A lone tyrosine stands between leucines and acidic residues on a helical surface of the target, a plasmid stabilization protein from Rhodohalobacter. An 89-residue minibinder meets this surface with its first and third helices. All structures and binding effects here come from computation, not experiment.

Target: MASREVIWTKTAAKQRRFILKYWVEKTGSSDFSLSLLYESEERIDQLLSHPYSGQKADYPDTRVLSLGHFSIFYKIIKNNIVITAFWDNRQDPKKLIKELRKEE

Starting binder: MSPLRRLRFLLRLFSRPRRRFRRVIRRVRRRIRRGFSDDPEDLRDLIESLFPFFLYADDDLSDETLAEILEAQIRRAARRARRRRRRRR

The two are predicted to dock like this:
Amino acid sequence: MASREVIWTKTAAKQRRFILKYWVEKTGSSDFSLSLLYESEERIDQLLSHPYSGQKADYPDTRVLSLGHFSIFYKIIKNNIVITAFWDNRQDPKKLIKELRKEE
Amino acid sequence: MSPLRRLRFLLRLFSRPRRRFRRVIRRVRRRIRRGFSDDPEDLRDLIESLFPFFLYADDDLSDETLAEILEAQIRRAARRARRRRRRRR
């Protein structure tokens, strides 16, 4: 049986990169953004062993991990973890729904 | 996570969308193995030098241009590491 993999959608990858850029620019340092990058990768990597550990999201067939003020949205497709959004929880929720629809 | 593991994660993320980065990543790993530095401060300095290019390398830069920039950053970090070792002796 094929091993489980983590797959990032283009949308989710761009969302995380935008957030990382924002914090480098806001703080003048890479420290927070590097920490967020590594912590997000560790949390997502835990899904390889526990794919259903995220809470069910208010969007069909989608689960969410909390990471501080951020949420990581994912689906399980053919045994793979597909990251569909990386979101700052302080942003407009209507925008989040729009972004999740892009990954249907 | 150790600085070396952090560097390896960053380089893997660089290489995911682009085939040519696998070659640059092999070069970086080989240079680290051949004695770039085992000092955590030097490895953190290299990470800090490369990370902005991870953030700001969008689809408009050619893979060749980005590889050249990354290699220049590695050379600069190596020179800083050599200076740091001399001052500490």

Initially, binder M1 and R6 rest against that tyrosine, target Y38, while binder L13, I47, F51 and L55 cover the leucines. Replacements are always in the binder, and each design is compared with its parent, the best design so far.

## Design 1

What do R6W, F54D and L55Y do?

Prediction: Binding is weaker. Binder R6 and L55 ordinarily touch target Y38 and L20/K21/V24 respectively. Larger rings may fit poorly there, but the variant cannot be placed reliably, so the cause is uncertain.

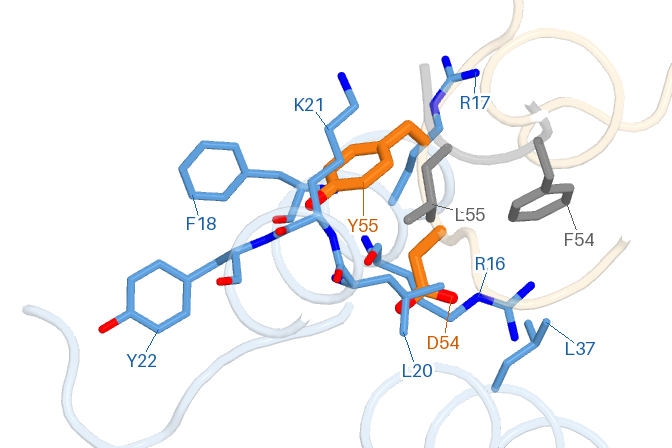
L55Y and F54D overlaid on the parent's pose, with old side chains gray, new ones orange and target residues, including R17, L20 and K21, blue. Only one of the repeated predictions is pictured each time, with dashes for its possible hydrogen bonds; only those that persist from model to model count as bonds in the text.

## Design 2

What about F9Y in helix 1 and R16E in the following loop?

Prediction: The pair greatly stabilizes the complex and is carried forward. Where binder F9 grazed target Y38, Y9 lies against Y38, E41 and E42, its hydroxyl plausibly suiting this polar edge. Binder E16 hydrogen-bonds to target W8, while binder R5 and R12 gain salt bridges to target E42 and E41. Neither replacement can claim sole credit.

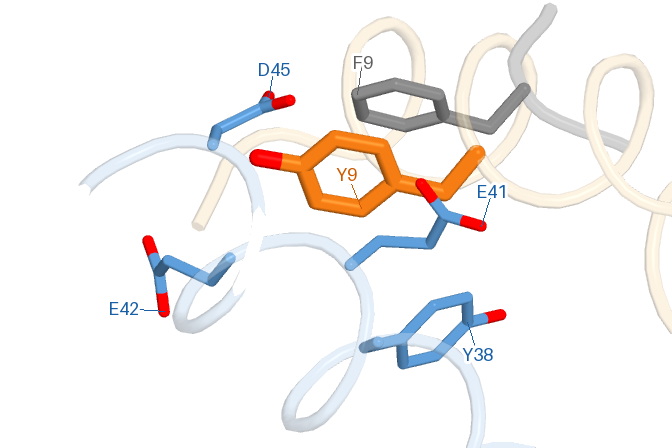
F9Y beside target Y38, E41, E42 and D45.

## Design 3

How does helix 3 respond to F51W and L55F?

Prediction: Binding is much weaker, with no dependable binding geometry. In the parent, F51 sits against target S30, S33 and L34, and L55 against target R17, L20 and K21. Enlarging both may crowd the interface.

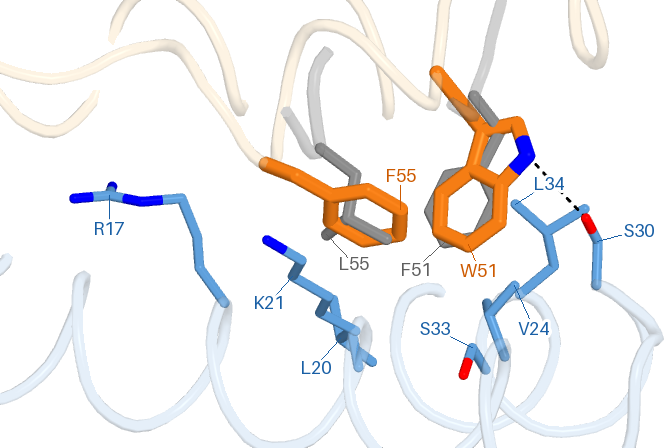
F51W and L55F with target L20, K21, S33 and L34.

## Design 4

What follows from F14N and F51Y?

Prediction: The complex is strongly destabilized, and its arrangement is uncertain. Binder F14 has no lasting target contact but might support the fold; a hydroxyl at binder position 51 might be unwelcome near target L34.

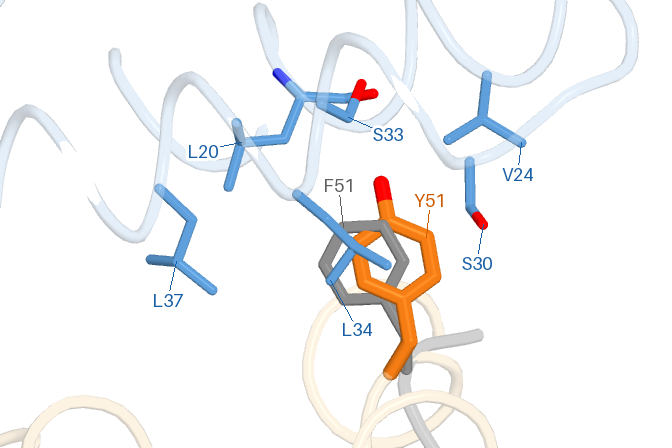
F51Y among target S30, S33, L34 and L37.

## Design 5

How do R6K and Y9W fare in helix 1?

Prediction: Binding is far weaker. Binder K6 still touches target Y38, but W9 leaves target Y38 and E42, lying against E41 and D45. Binder R5 also loses its salt bridge, suggesting that the larger ring disturbs its neighbors.

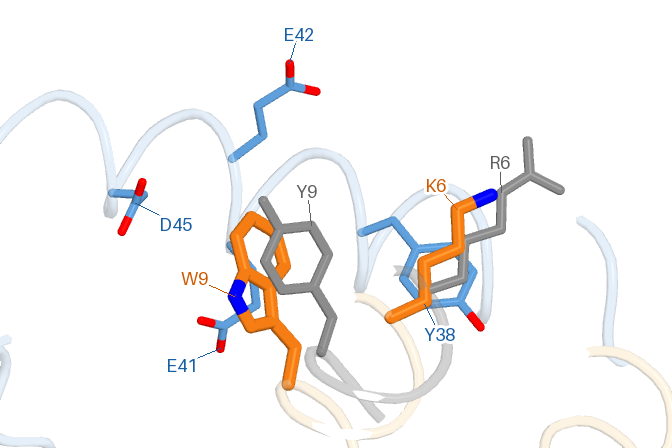
Y9W and R6K near target Y38, E41, E42 and D45.

## Design 6

What happens with L13W and F51L?

Prediction: They sharply destabilize the complex. Binder W13 keeps target L20 and L37 but loses a backbone hydrogen bond with target R17. Binder L51 gives up target S33, and binder L10 loses target L37. Shape seems to matter beyond hydrophobicity.

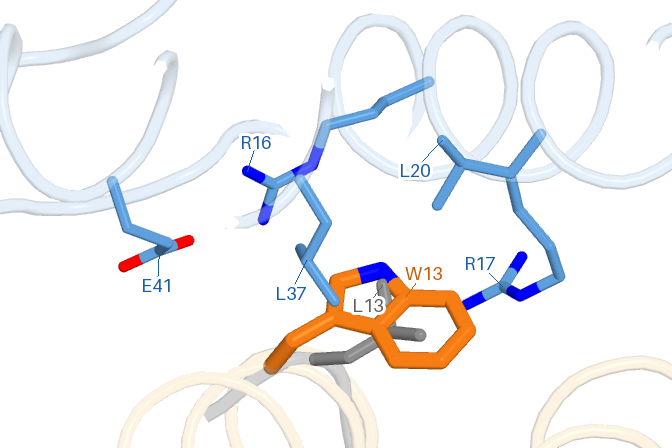
L13W beside target R17, L20 and L37.

## Design 7

And if F51L accompanies the loop replacement D59E?

Prediction: Binding is again much weaker. Binder L51 loses target S33, E59 only brushes target K14, and Y9 trades contact with target E42 for a hydrogen bond to target D45. Leucine may leave space that phenylalanine fills.

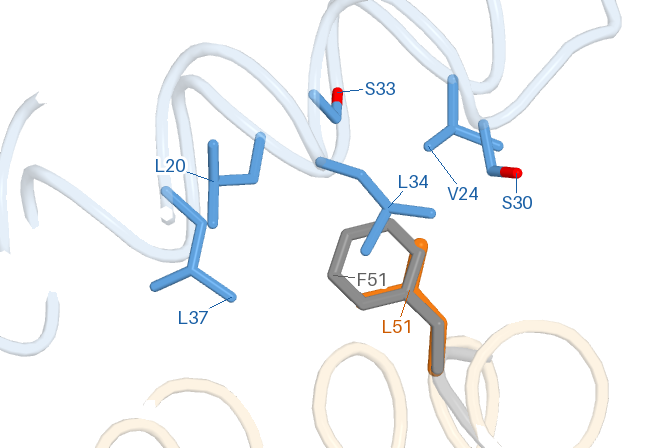
F51L facing target S30, S33 and L34.

## Design 8

What is the effect of R5N and R6E?

Prediction: They greatly destabilize the complex, leaving no trustworthy pose. The parent's R5 pairs with target E42, and its R6 rests on target Y38. Removing two positive charges and adding a negative one probably suits this acidic stretch poorly.

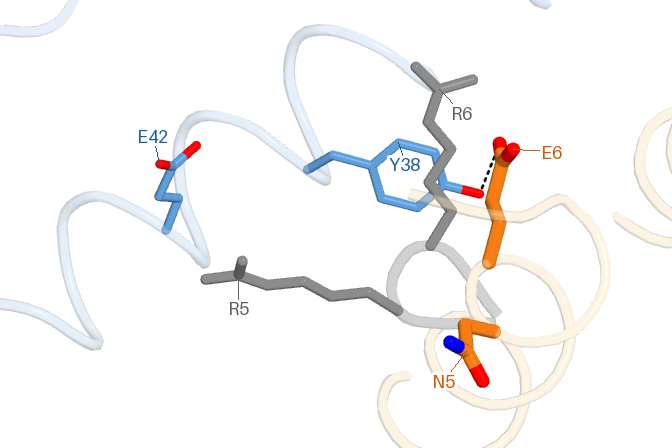
R6E and R5N near target Y38 and E42.

## Design 9

Where do L10V and Y56F lead?

Prediction: Binding is stronger, and this becomes the parent. Binder F56 gives up a hydrogen bond to target E25 but lies against target K21, V24 and E25, while binder D59 gains a salt bridge with target R17. These gains may outweigh binder V10's looser contact with target L37.

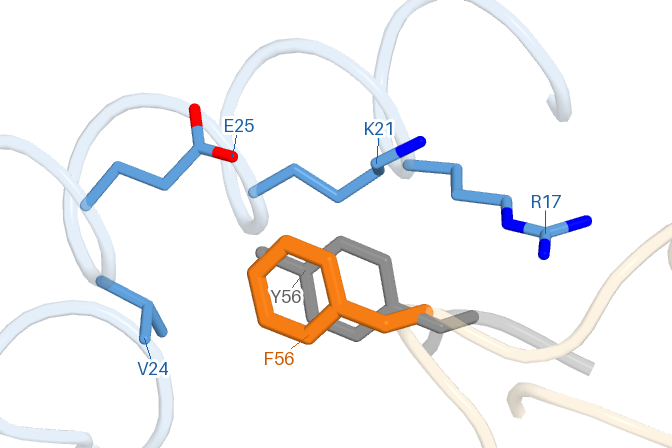
Y56F beside target K21, V24 and E25.

## Design 10

What do I47A and A57L change?

Prediction: Binding is weaker. Shortening binder I47 removes its contact with target L34, and the loop's new L57 finds no steady partner. Lost hydrophobic cover is a plausible cause, although binder F51 gains target L20.

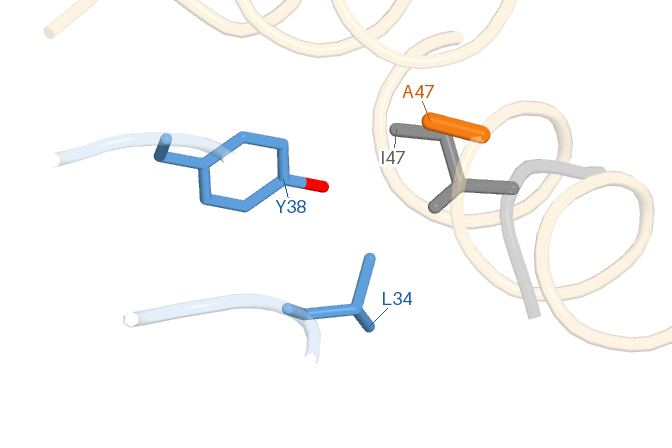
I47A near target L34 and Y38.

## Design 11

How do R6Q, Y9N and F51V perform together?

Prediction: The complex is much less stable, and the binder's placement is unresolved. The parent's R6 and Y9 cover target Y38, and its F51 covers target L34. Shrinking all three probably strips packing from both helices.

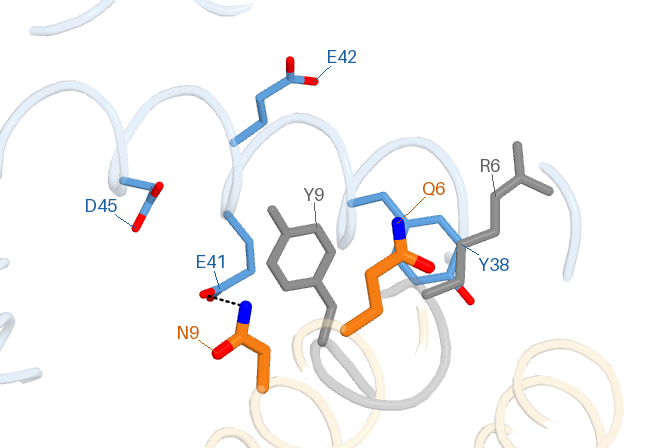
Y9N and R6Q with target Y38, E41 and E42.

## Design 12

What comes of P17A and F51D?

Prediction: Binding is far weaker, and no reliable pose emerges. Binder P17 normally touches target A13 and may stiffen its loop. Aspartate at binder position 51 would put a charge beside target L34, where burial is likely costly.

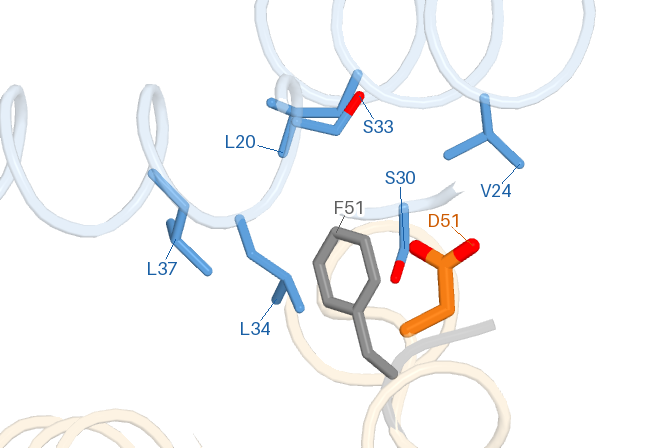
F51D among target L20, S33, L34 and L37.

## Design 13

How does helix 1 take R12K and L13N?

Prediction: They destabilize the complex. Binder R12 bridges target E41 and D45, whereas K12 reaches only E41, perhaps because lysine lacks arginine's broad charged tip. The binder's polar N13 keeps target L37 but loses target L20.

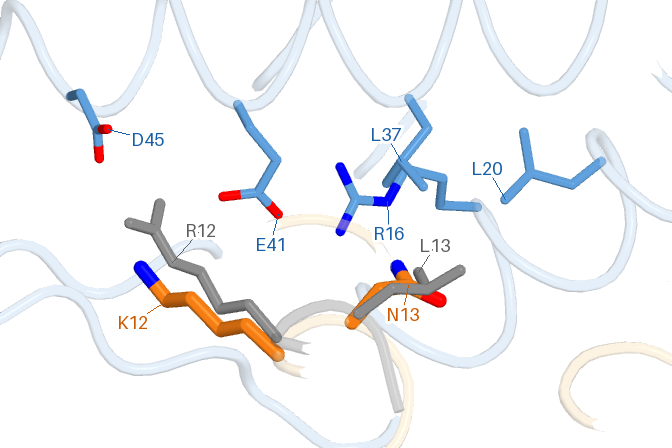
L13N and R12K beside target L20, L37, E41 and D45.

## Design 14

What results from E16K, F51Y and L55I?

Prediction: Binding is much weaker, and the binder shifts. Its K16 leaves target W8, its Y51 moves from target S30 and S33 toward L37, and its I55 retains only target L20. Either helix 3 replacement could be unseating it.

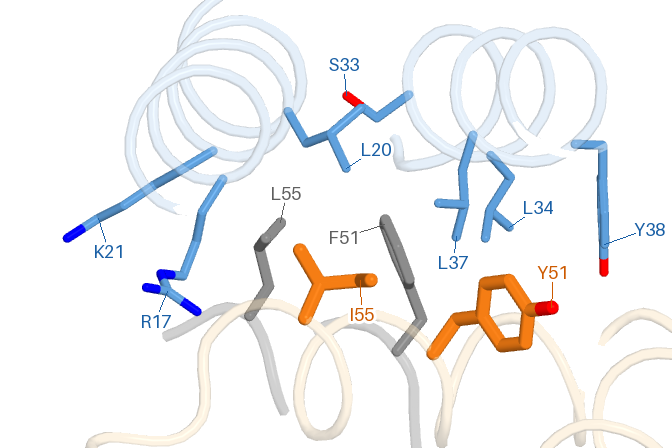
F51Y and L55I with target L20, K21, L34 and L37.

## Design 15

What if E16K comes with P52A and F54W?

Prediction: The trio stabilizes the complex and is carried forward. Unlike F54, binder W54 engages the target, lying against its R17 and L20 and forming a backbone hydrogen bond with R17. Binder K16 and A52 make no steady target contact, though removing proline may regularize helix 3. Their individual contributions remain unresolved.

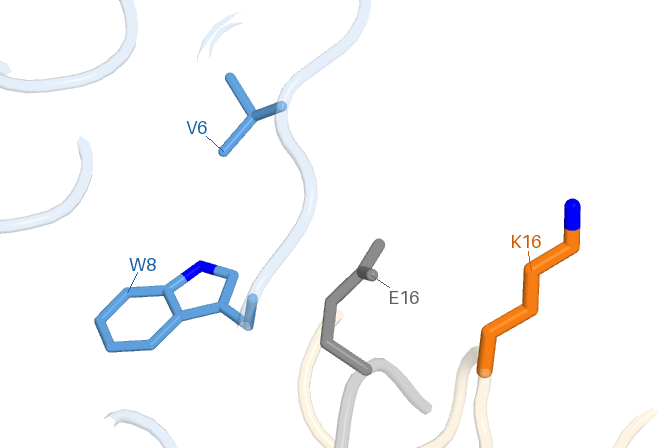
E16K near target V6 and W8.

## Design 16

Do R8A and D59E make a difference?

Prediction: Binding is essentially unchanged, so the parent stays. Binder position 8 has no steady target partner either way, and either acid at position 59 pairs with target R17.

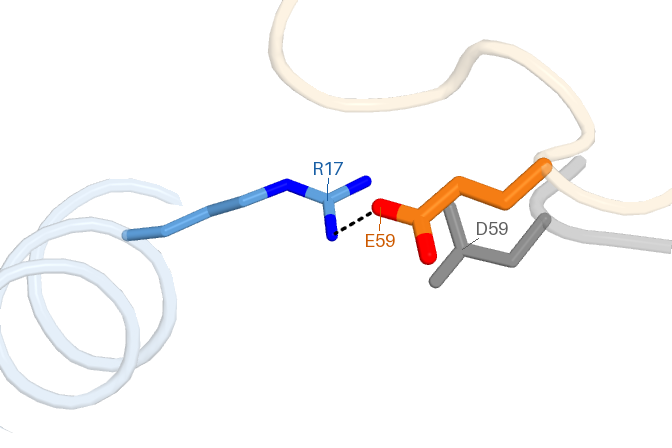
D59E beside target R17.

## Design 17

What about K16E with D59E?

Prediction: Stability is about the same, and the parent is retained. Binder E16 gains a salt bridge to target R16, and E59 keeps one to target R17. Possibly offsetting the gain, binder F51 loses target L37 and binder W54 loses its backbone hydrogen bond.

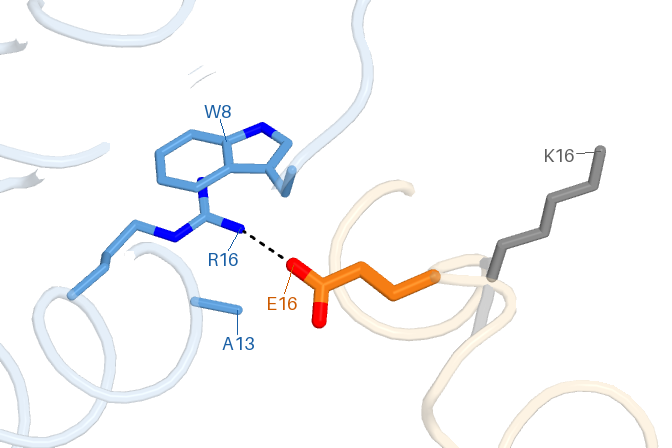
K16E near target W8, A13 and R16.

## Design 18

How do F51L and A57E fare?

Prediction: Binding is weaker. Binder F51 spans target L20, S30, S33, L34 and L37, whereas L51 holds only L34. Binder positions 57 and 59 also lose their backbone hydrogen bond and salt bridge with target R17, so both replacements may contribute.

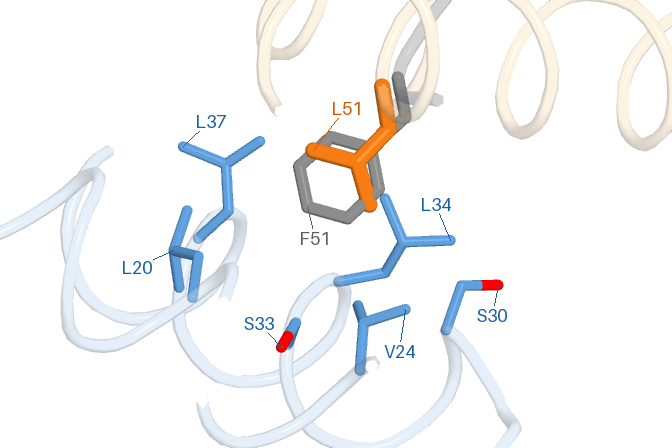
F51L among target L20, S30, S33, L34 and L37.

## The resulting binder

Design 15 is the best overall, with predicted binding far stronger than at the start. Its net replacements are F9Y, L10V, R16K, P52A, F54W and Y56F.

Final binder: MSPLRRLRYVLRLFSKPRRRFRRVIRRVRRRIRRGFSDDPEDLRDLIESLFAFWLFADDDLSDETLAEILEAQIRRAARRARRRRRRRR

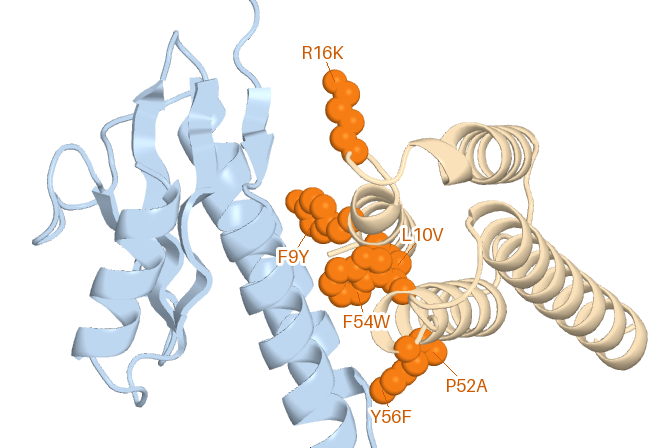
The final complex, with the target pale blue, the binder pale orange and changed side chains as orange spheres.

## What does this target want?

The predictions favor hydrophobic packing flanked by complementary charges. Binder F51 lies centrally among the target's leucines, supported by binder L13 and I47. Binder W54, L55 and F56 extend the cover across target R17, L20, K21 and V24. At the acidic end, the favored binder has Y9 and R6 against target Y38, with arginines at positions 5 and 12 pairing with target E41, E42 and D45. Either acid at binder position 59 can meet target R17, while binder positions 8 and 16 appear tolerant.

The predictions disfavor replacing binder F51: every design that does so fares worse, though always alongside other replacements. With the same caveat, they argue against tryptophan or asparagine at binder positions 9 and 13, shortening I47, reshaping L55, and removing positive charge opposite the target's acidic stretch.